# Reshaping an antibody against ribosomal protein mL67

Our target was the large ribosomal subunit protein mL67 (mhr1) of Schizosaccharomyces pombe: MLEKNKYLYIFRHIQTNQVLLSQGNVLKKTALFQLPYPLQKPVAPNGMRPAKLRKDHWVPLLKVEFPNESMFQSVFMQLLNYRKYRSVQPLTSDLLKLPIPVRRRKIMRQEVPNTIADLADILNKEKFPENSVRLQLSDKSDSEYADWPPSVQIDSEEIKLSRGFREKTTVDEAR

We began with this antibody Fv, numbered sequentially along each chain: VH: QVTLKESGPTLVKPTQTLTLTCTFSGFSLSTYGVGVAWIRQPPGKALEWLAHIDWDDDKRYYPALKNRLTITKDTSKNQVVLTMTNMDPVDTATYYCARIRLYDYSGYFDLWGQGTLVTVSS VL: EIVLTQSPDFQSVTPKEKVTITCRASQSIGSYIHWYQQKPDQYPKLLIKYASQSFSGVPSRFSGSGSGTDFTLTINSLEAEDAATYYCQQYDSLPLTFGQGTKVEIK

Structure prediction before any mutation:
Amino acid sequence: MLEKNKYLYIFRHIQTNQVLLSQGNVLKKTALFQLPYPLQKPVAPNGMRPAKLRKDHWVPLLKVEFPNESMFQSVFMQLLNYRKYRSVQPLTSDLLKLPIPVRRRKIMRQEVPNTIADLADILNKEKFPENSVRLQLSDKSDSEYADWPPSVQIDSEEIKLSRGFREKTTVDEAR
Amino acid sequence: QVTLKESGPTLVKPTQTLTLTCTFSGFSLSTYGVGVAWIRQPPGKALEWLAHIDWDDDKRYYPALKNRLTITKDTSKNQVVLTMTNMDPVDTATYYCARIRLYDYSGYFDLWGQGTLVTVSS
Amino acid sequence: EIVLTQSPDFQSVTPKEKVTITCRASQSIGSYIHWYQQKPDQYPKLLIKYASQSFSGVPSRFSGSGSGTDFTLTINSLEAEDAATYYCQQYDSLPLTFGQGTKVEIK
Repeated sequence: MLEKNKYLYIFRHIQTNQVLLSQGNVLKKTALFQLPYPLQKPVAPNGMRPAKLRKDHWVPLLKVEFPNESMFQSVFMQLLNYRKYRSVQPLTSDLLKLPIPVRRRKIMRQEVPNTIADLADILNKEKFPENSVRLQLSDKSDSEYADWPPSVQIDSEEIKLSRGFREKTTVDEAR
Repeated sequence: QVTLKESGPTLVKPTQTLTLTCTFSGFSLSTYGVGVAWIRQPPGKALEWLAHIDWDDDKRYYPALKNRLTITKDTSKNQVVLTMTNMDPVDTATYYCARIRLYDYSGYFDLWGQGTLVTVSS
Repeated sequence: EIVLTQSPDFQSVTPKEKVTITCRASQSIGSYIHWYQQKPDQYPKLLIKYASQSFSGVPSRFSGSGSGTDFTLTINSLEAEDAATYYCQQYDSLPLTFGQGTKVEIK
């Protein structure tokens, strides 16, 4: 019961590099409400029409295992708050001077590094035991976006990419 | 352990060129969002940003001093070098190198060297 | 160039009392302001980033607030070790600029 969910899953869009946070290893449509853009404006006044979810367009970025559900929930909510806060901040004056296509590309390219830096900032402020948080990346070089606290153990194995966090078994490889 | 340390001459004569080296360890300038900056502080006065160079080799200079400043990096040696030409007694200051975090196209300095006092006098 | 004007230039404050330092920008800079502490004969240390986000290892008595043009650094209950000069710094646009500093002393 207390161990139902102690995993954070983060996905990256293959084309735009936008990021989605997930409590599960499979994305749900409701995760799209995290996207600051392109905005999926409500067609009707009383609702928000989610962006089309193309699950084949979202690949694993990283996975975090926490010691327990309580720590997972704390970090997950803080990450969501960081993203919401960033989404409502005005852009810097220097960004606004750039042509719109250039500006848009620069902002989108920042989502992966920003999310990883936010995660590390949260973990550096938390008082977790040494090596109690296991981080696994799809591309280990992405760990270079931040300085990690002693509580984080970075897994030497990368997540094997297909379109999810599911790995093929050794039985499949023996075939 | 992440450190930066400034090195170079502590006494320079007017009109001479100052060359300062920042040697750092525990981080890489090839890391996205990382840069190294030079900031100076005249005795008893405020901090003044001079220049920074980032992971993408983008260089930014304080406009009034741009013609006197050159910033370069050697990522393999973990070094950043500042050259400032035509030194004057008003340039007497403690010179710091610092790591700048360039997230969100803004920046702050999360790690500083201990600084080196450079005196410009005849 | 964005000018940051701090107030006051100097404060002498009784221990355990509240310290308030303001920083006013010459134009709107959103929340792109950061605060530093520099103790005598030391290098500066980051306290607050993005107006209100506490940096790792900073005591909880330090807090920041504001947006736009008016920003505040607050020390809830001044400790003797907090005697220092405090600087605000912006990077909403280049050139990157600092305020003139606010010196805080123990009365």

Every structure and outcome you will see was computed, and nothing was measured at the bench.

The site was largely helical. The heavy chain covered target Q110 to A117 and the acidic stretch from E144 to D147, while the light chain followed target Q89 to D94 and reached D121 and K125. I will mark antibody residues as heavy or light; unmarked residues belong to the target.

## Round 1: heavy D54Y + L102Y + Y105S

Heavy D54 and L102 had no lasting partners, while heavy Y105 lay against L95, K106 and Q110. The three mutations were expected to enhance affinity greatly, and were kept.

Heavy Y102 and S105 both hydrogen-bonded to Q110, and heavy Y103 settled against R86 and N114. Satisfying the Q110 amide probably helped, though no single mutation could take the credit.

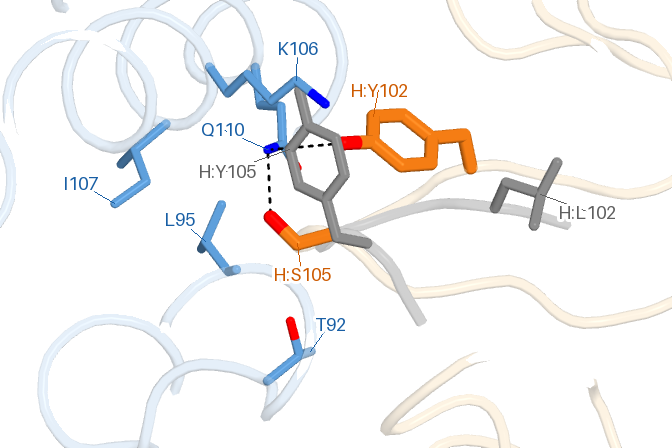
Heavy Y105S and L102Y near L95, K106 and Q110, with old side chains gray, new ones orange and target residues blue. These views use one predicted model apiece and draw its polar contacts as dashes; only those that persist from model to model count as bonds in the text.

## Round 2: heavy Y54D + S105A + L111Y

Heavy S105 held Q110 through both backbone and side chain; the other two positions made no steady contact. This set was predicted to be very harmful and was dropped.

Alanine touched L95 and kept the backbone bond, but had no hydroxyl to offer. Heavy Y102 and D104 also lost bonds to Q110, suggesting that a shared network had unravelled.

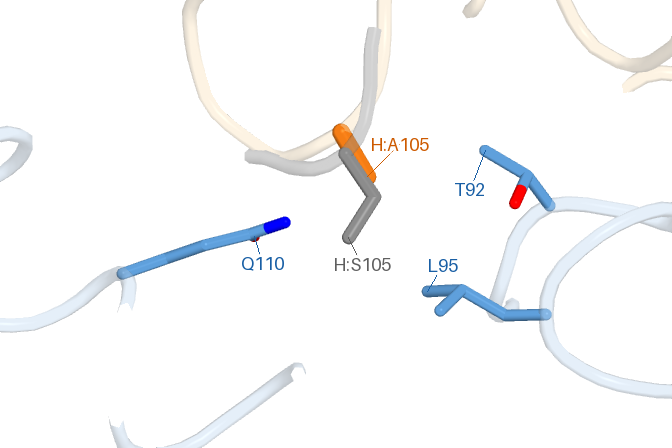
Heavy S105A beside T92, L95 and Q110.

## Round 3: heavy Y32F + Y54D + L111Y

Heavy Y32 rested on P113 and Y145, while heavy Y54 and L111 were unengaged. Predicted to be slightly helpful, this combination became the best design so far.

Heavy F32 added contact with R109, and heavy Y111 hydrogen-bonded to D147. Since two mutations were shared with round 2, heavy S105A looked the likelier cause of that earlier loss.

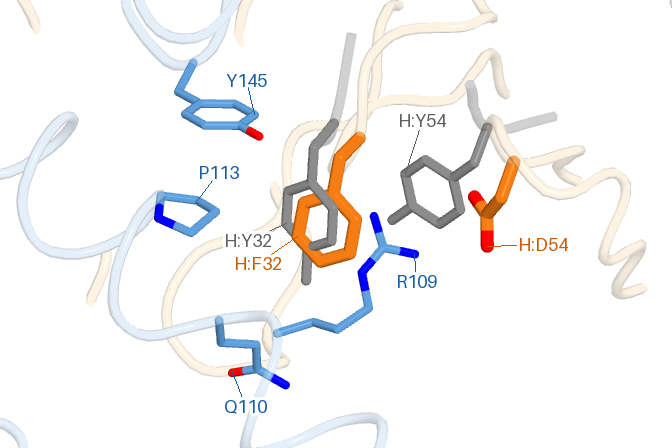
Heavy Y32F and Y54D, shown with R109, P113 and Y145.

## Round 4: heavy T31K + F32Y

Heavy T31 hydrogen-bonded to E144, and heavy F32 touched R109, P113 and Y145. The pair was expected to reduce affinity sharply, and was discarded.

The lysine formed salt bridges with D139 and D142, and the tyrosine reached V112. The antibody shifted, and light S31 lost Y85 and Q89. The new charge pairs may have come at the light chain's expense.

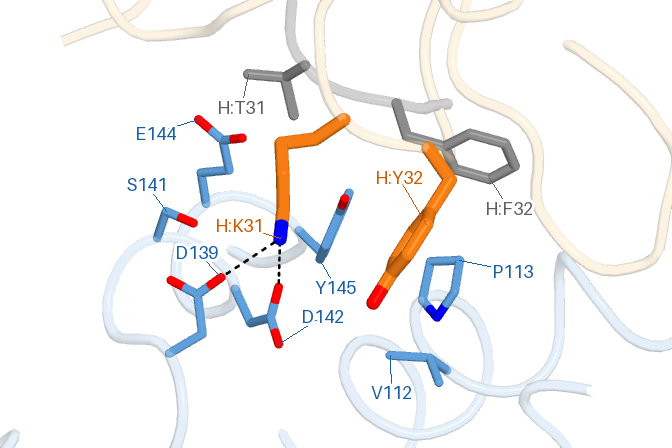
Heavy F32Y and T31K among P113, D139, D142, E144 and Y145.

## Round 5: heavy F32Y + light L96Y

Heavy F32 again started against R109, P113 and Y145; light L96 had no regular partner. These mutations were predicted to be harmful and went no further.

Light Y96 gained a hydrogen bond to D94, but heavy Y32 lacked the R109 contact, and light S31 lost bonds. Those losses apparently outweighed the gains.

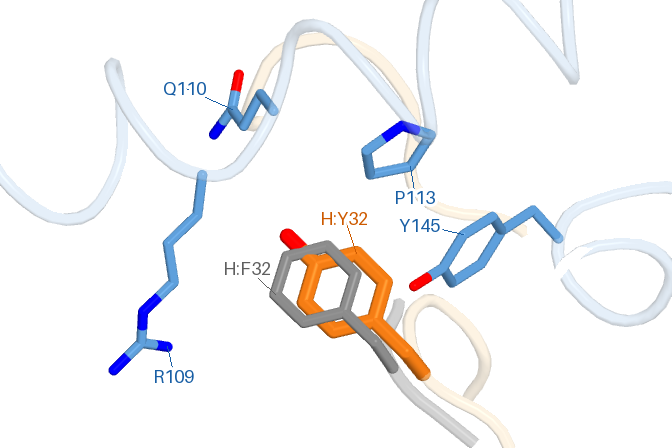
Heavy F32Y beside R109, P113 and Y145.

## Round 6: heavy T31K + heavy F32Y + light Q53K

Beforehand, heavy T31 bonded to E144, heavy F32 sat on its P113 patch, and light Q53 grazed Y82, D121 and K125. A large reduction in affinity was expected, so the round 3 design stayed.

Heavy K31 again paired with D139 and D142, heavy Y32 bonded to D142, and light K53 found no stable partner. As in round 4, the antibody moved, plausibly drawn toward those aspartates.

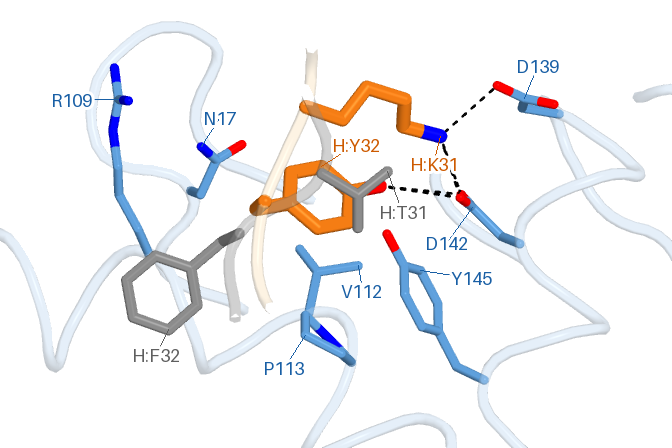
Heavy F32Y and T31K near P113, D139, D142 and Y145, with the old binder laid onto the new pose.

## Round 7: light S93D

Light S93 only brushed target S93 and D94. Its replacement was predicted to be harmless but no improvement, and was not kept.

The aspartate made a salt bridge with K97 while sitting near the negative D94. Attraction and repulsion may have cancelled.

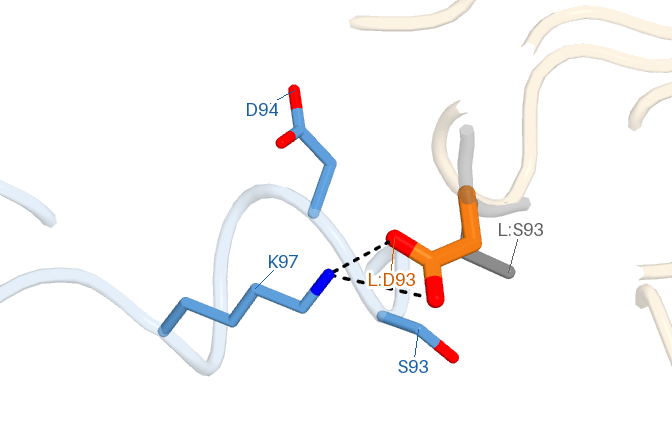
Light S93D facing target S93, D94 and K97.

## Round 8: heavy F32Y + I100V

Heavy F32 leaned on R109, P113 and Y145, whereas heavy I100 made no consistent contact. Together the mutations were expected to reduce affinity, and were set aside.

The R109 contact disappeared, as did light Y50's contact with Y85. Valine did not engage the target either, so any effect it had was presumably indirect, through loop shape.

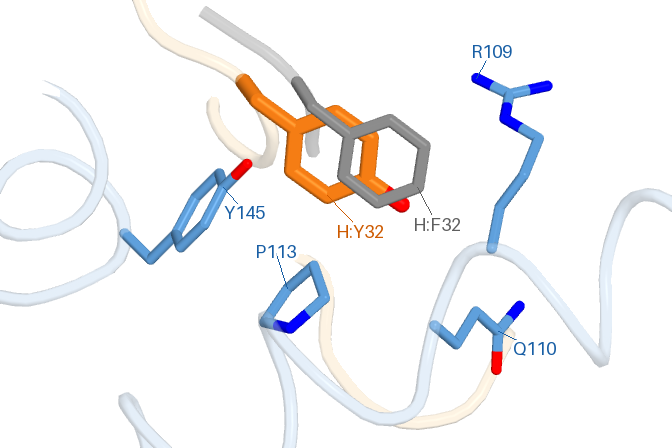
Heavy F32Y with R109, Q110, P113 and Y145.

## Round 9: heavy F32Y + heavy D54Y + light S31Y

Light S31 hydrogen-bonded to Y85 and Q89, heavy F32 occupied its usual patch, and heavy D54 had no steady partner. This trio was predicted to be helpful and became the best design so far.

Light Y31 laid its ring against Y85 and Q89, and heavy Y102 regained Q110. Heavy Y32 gave up R109 and heavy Y54 remained unengaged, making the light-chain ring a plausible, though not isolated, source of the gain.

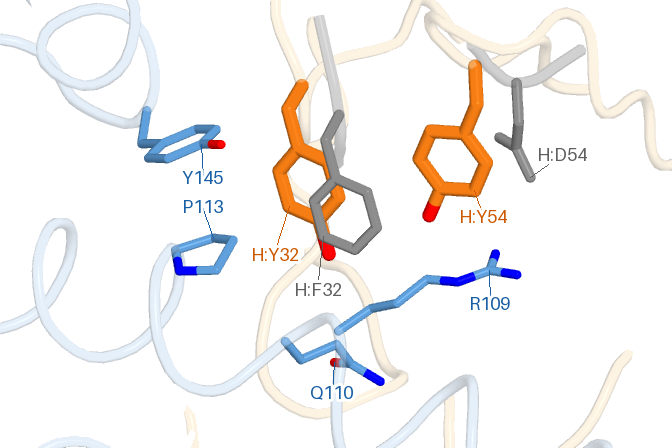
Heavy F32Y and D54Y, shown with R109, Q110, P113 and Y145.

## Round 10: heavy T31K + heavy Y102L + light Q53R

Heavy T31 now touched E144, heavy Y102 bonded to Q110, and light Q53 rested on Y85. Predicted affinity hardly changed, and the round 9 design stood.

This time heavy K31 stayed by E144. Heavy L102 released Q110, while light R53 formed a salt bridge with D118, close to the positive R86. Gains and losses may have balanced.

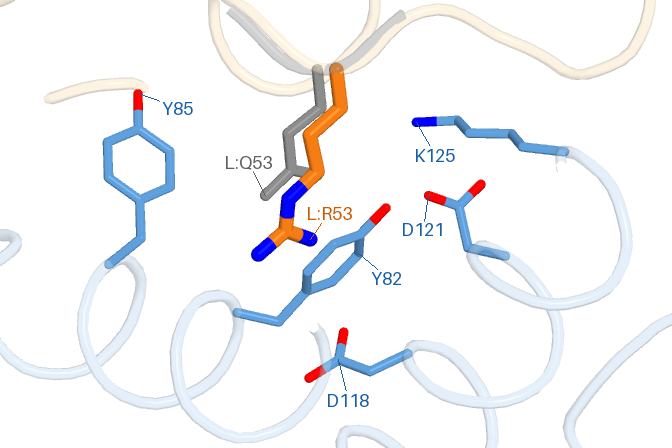
Light Q53R among Y82, Y85, D118 and D121.

## Round 11: heavy T31K + heavy S106E + light Q53R

Heavy S106 skimmed T92, with heavy T31 on E144 and light Q53 on Y85. The set was predicted to be severely harmful, and was rejected.

Heavy E106 found no partner, heavy K31 reached D142, and light R53 paired with D118 and D121. The antibody shifted, breaking the salt bridges from heavy R99 and R101 to D147. Comparison with round 10 cast suspicion on the glutamate, although heavy position 102 differed too.

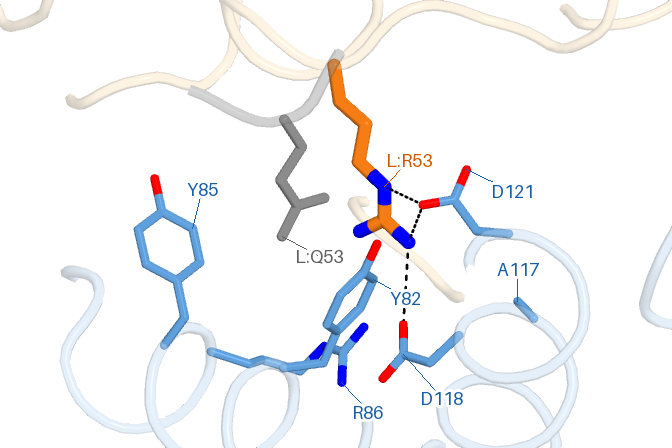
Light Q53R near Y82, R86, D118 and D121.

## Round 12: light Y31S

Light Y31 covered Y85 and Q89. Restoring serine was expected to reduce affinity, so tyrosine remained.

Serine hydrogen-bonded to both residues, yet light S52 and Q53 lost their hold on Y85. Here we had a single mutation, and it suggested that a broad ring suited this surface better than a small polar group.

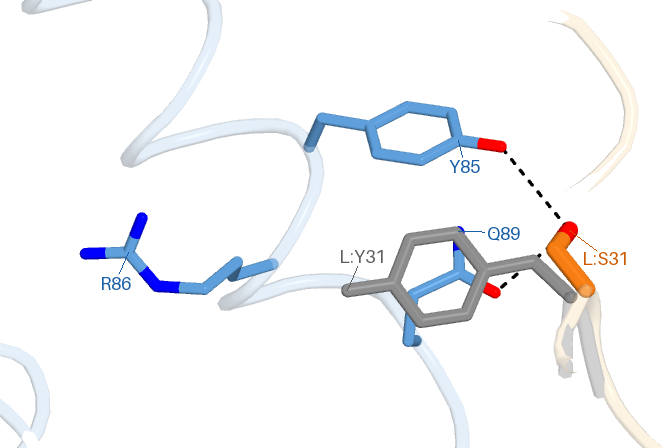
Light Y31S beside Y85, R86 and Q89.

## Round 13: light Y31L + D92H

Light Y31 lay on Y85 and Q89, while light D92 touched T92 and hydrogen-bonded with target S93 and D94. Replacing both was predicted to be harmful, and neither mutation was retained.

Leucine kept Q89 but missed Y85. Histidine bonded to the L91 backbone, but preserved only the backbone pairing with target S93 from the old hydrogen-bond network. Either loss could have mattered.

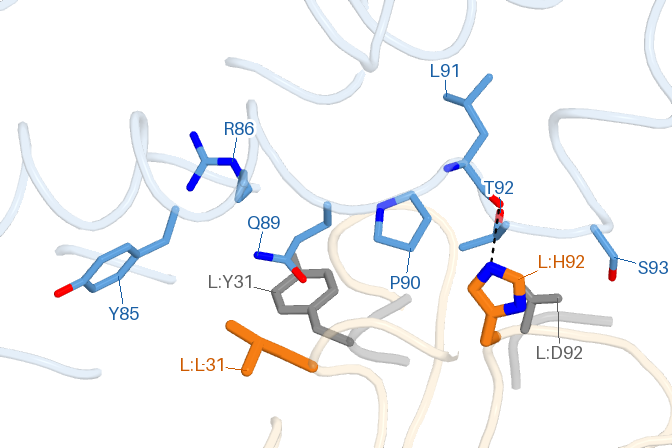
Light D92H and Y31L along target Y85, Q89, L91, T92 and S93.

## Round 14: heavy Y32F + light S93H

Heavy Y32 contacted P113 and Y145, and light S93 sat at the fringe of target S93 and D94. The pair was expected to reduce affinity and was left behind.

Phenylalanine kept the same partners. Histidine pressed against target S93 and D94, while light D92 lost its T92 contact and its backbone bond to D94, perhaps through crowding.

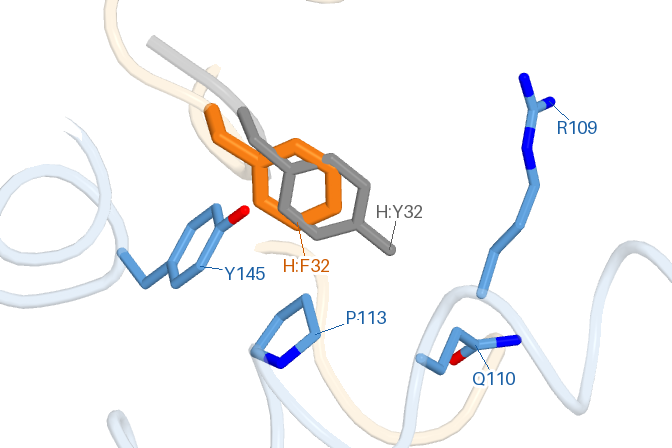
Heavy Y32F near R109, P113 and Y145.

## The final design and what the target wants

The overall best came from round 9. It carried heavy D54Y + L102Y + Y105S + L111Y and light S31Y, had a confidently modelled interface, and was expected to enhance affinity greatly over the start.

Its sequence was: VH: QVTLKESGPTLVKPTQTLTLTCTFSGFSLSTYGVGVAWIRQPPGKALEWLAHIYWDDDKRYYPALKNRLTITKDTSKNQVVLTMTNMDPVDTATYYCARIRYYDSSGYFDYWGQGTLVTVSS VL: EIVLTQSPDFQSVTPKEKVTITCRASQSIGYYIHWYQQKPDQYPKLLIKYASQSFSGVPSRFSGSGSGTDFTLTINSLEAEDAATYYCQQYDSLPLTFGQGTKVEIK

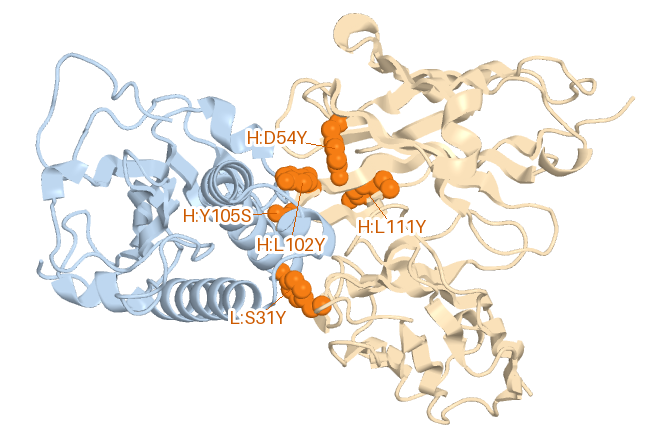
The final complex, with the target pale blue, the binder pale orange and side chains that differ from the start as orange spheres.

So what should you take away? On the heavy chain, the predictions favored hydrogen-bond partners around Q110, especially a small hydroxyl at heavy 105; tyrosine at heavy 102 joined in but was dispensable in one combination. Aromatic heavy Y103 spanned R86, N114, A117 and D118, and positive heavy R99 and R101 paired with D147, though these three were never varied.

On the light chain, the clearest predicted preference was tyrosine at light 31, against Y85 and Q89. The favored design also kept light D92 bonded to target S93 and D94, and light K49 paired with D121.

The predictions cautioned against combinations with histidine at light 92 or 93, or glutamate at heavy 106. They also disfavored designs in which lysine at heavy 31 reached D142: those new salt bridges came with a displaced antibody and lost contacts elsewhere.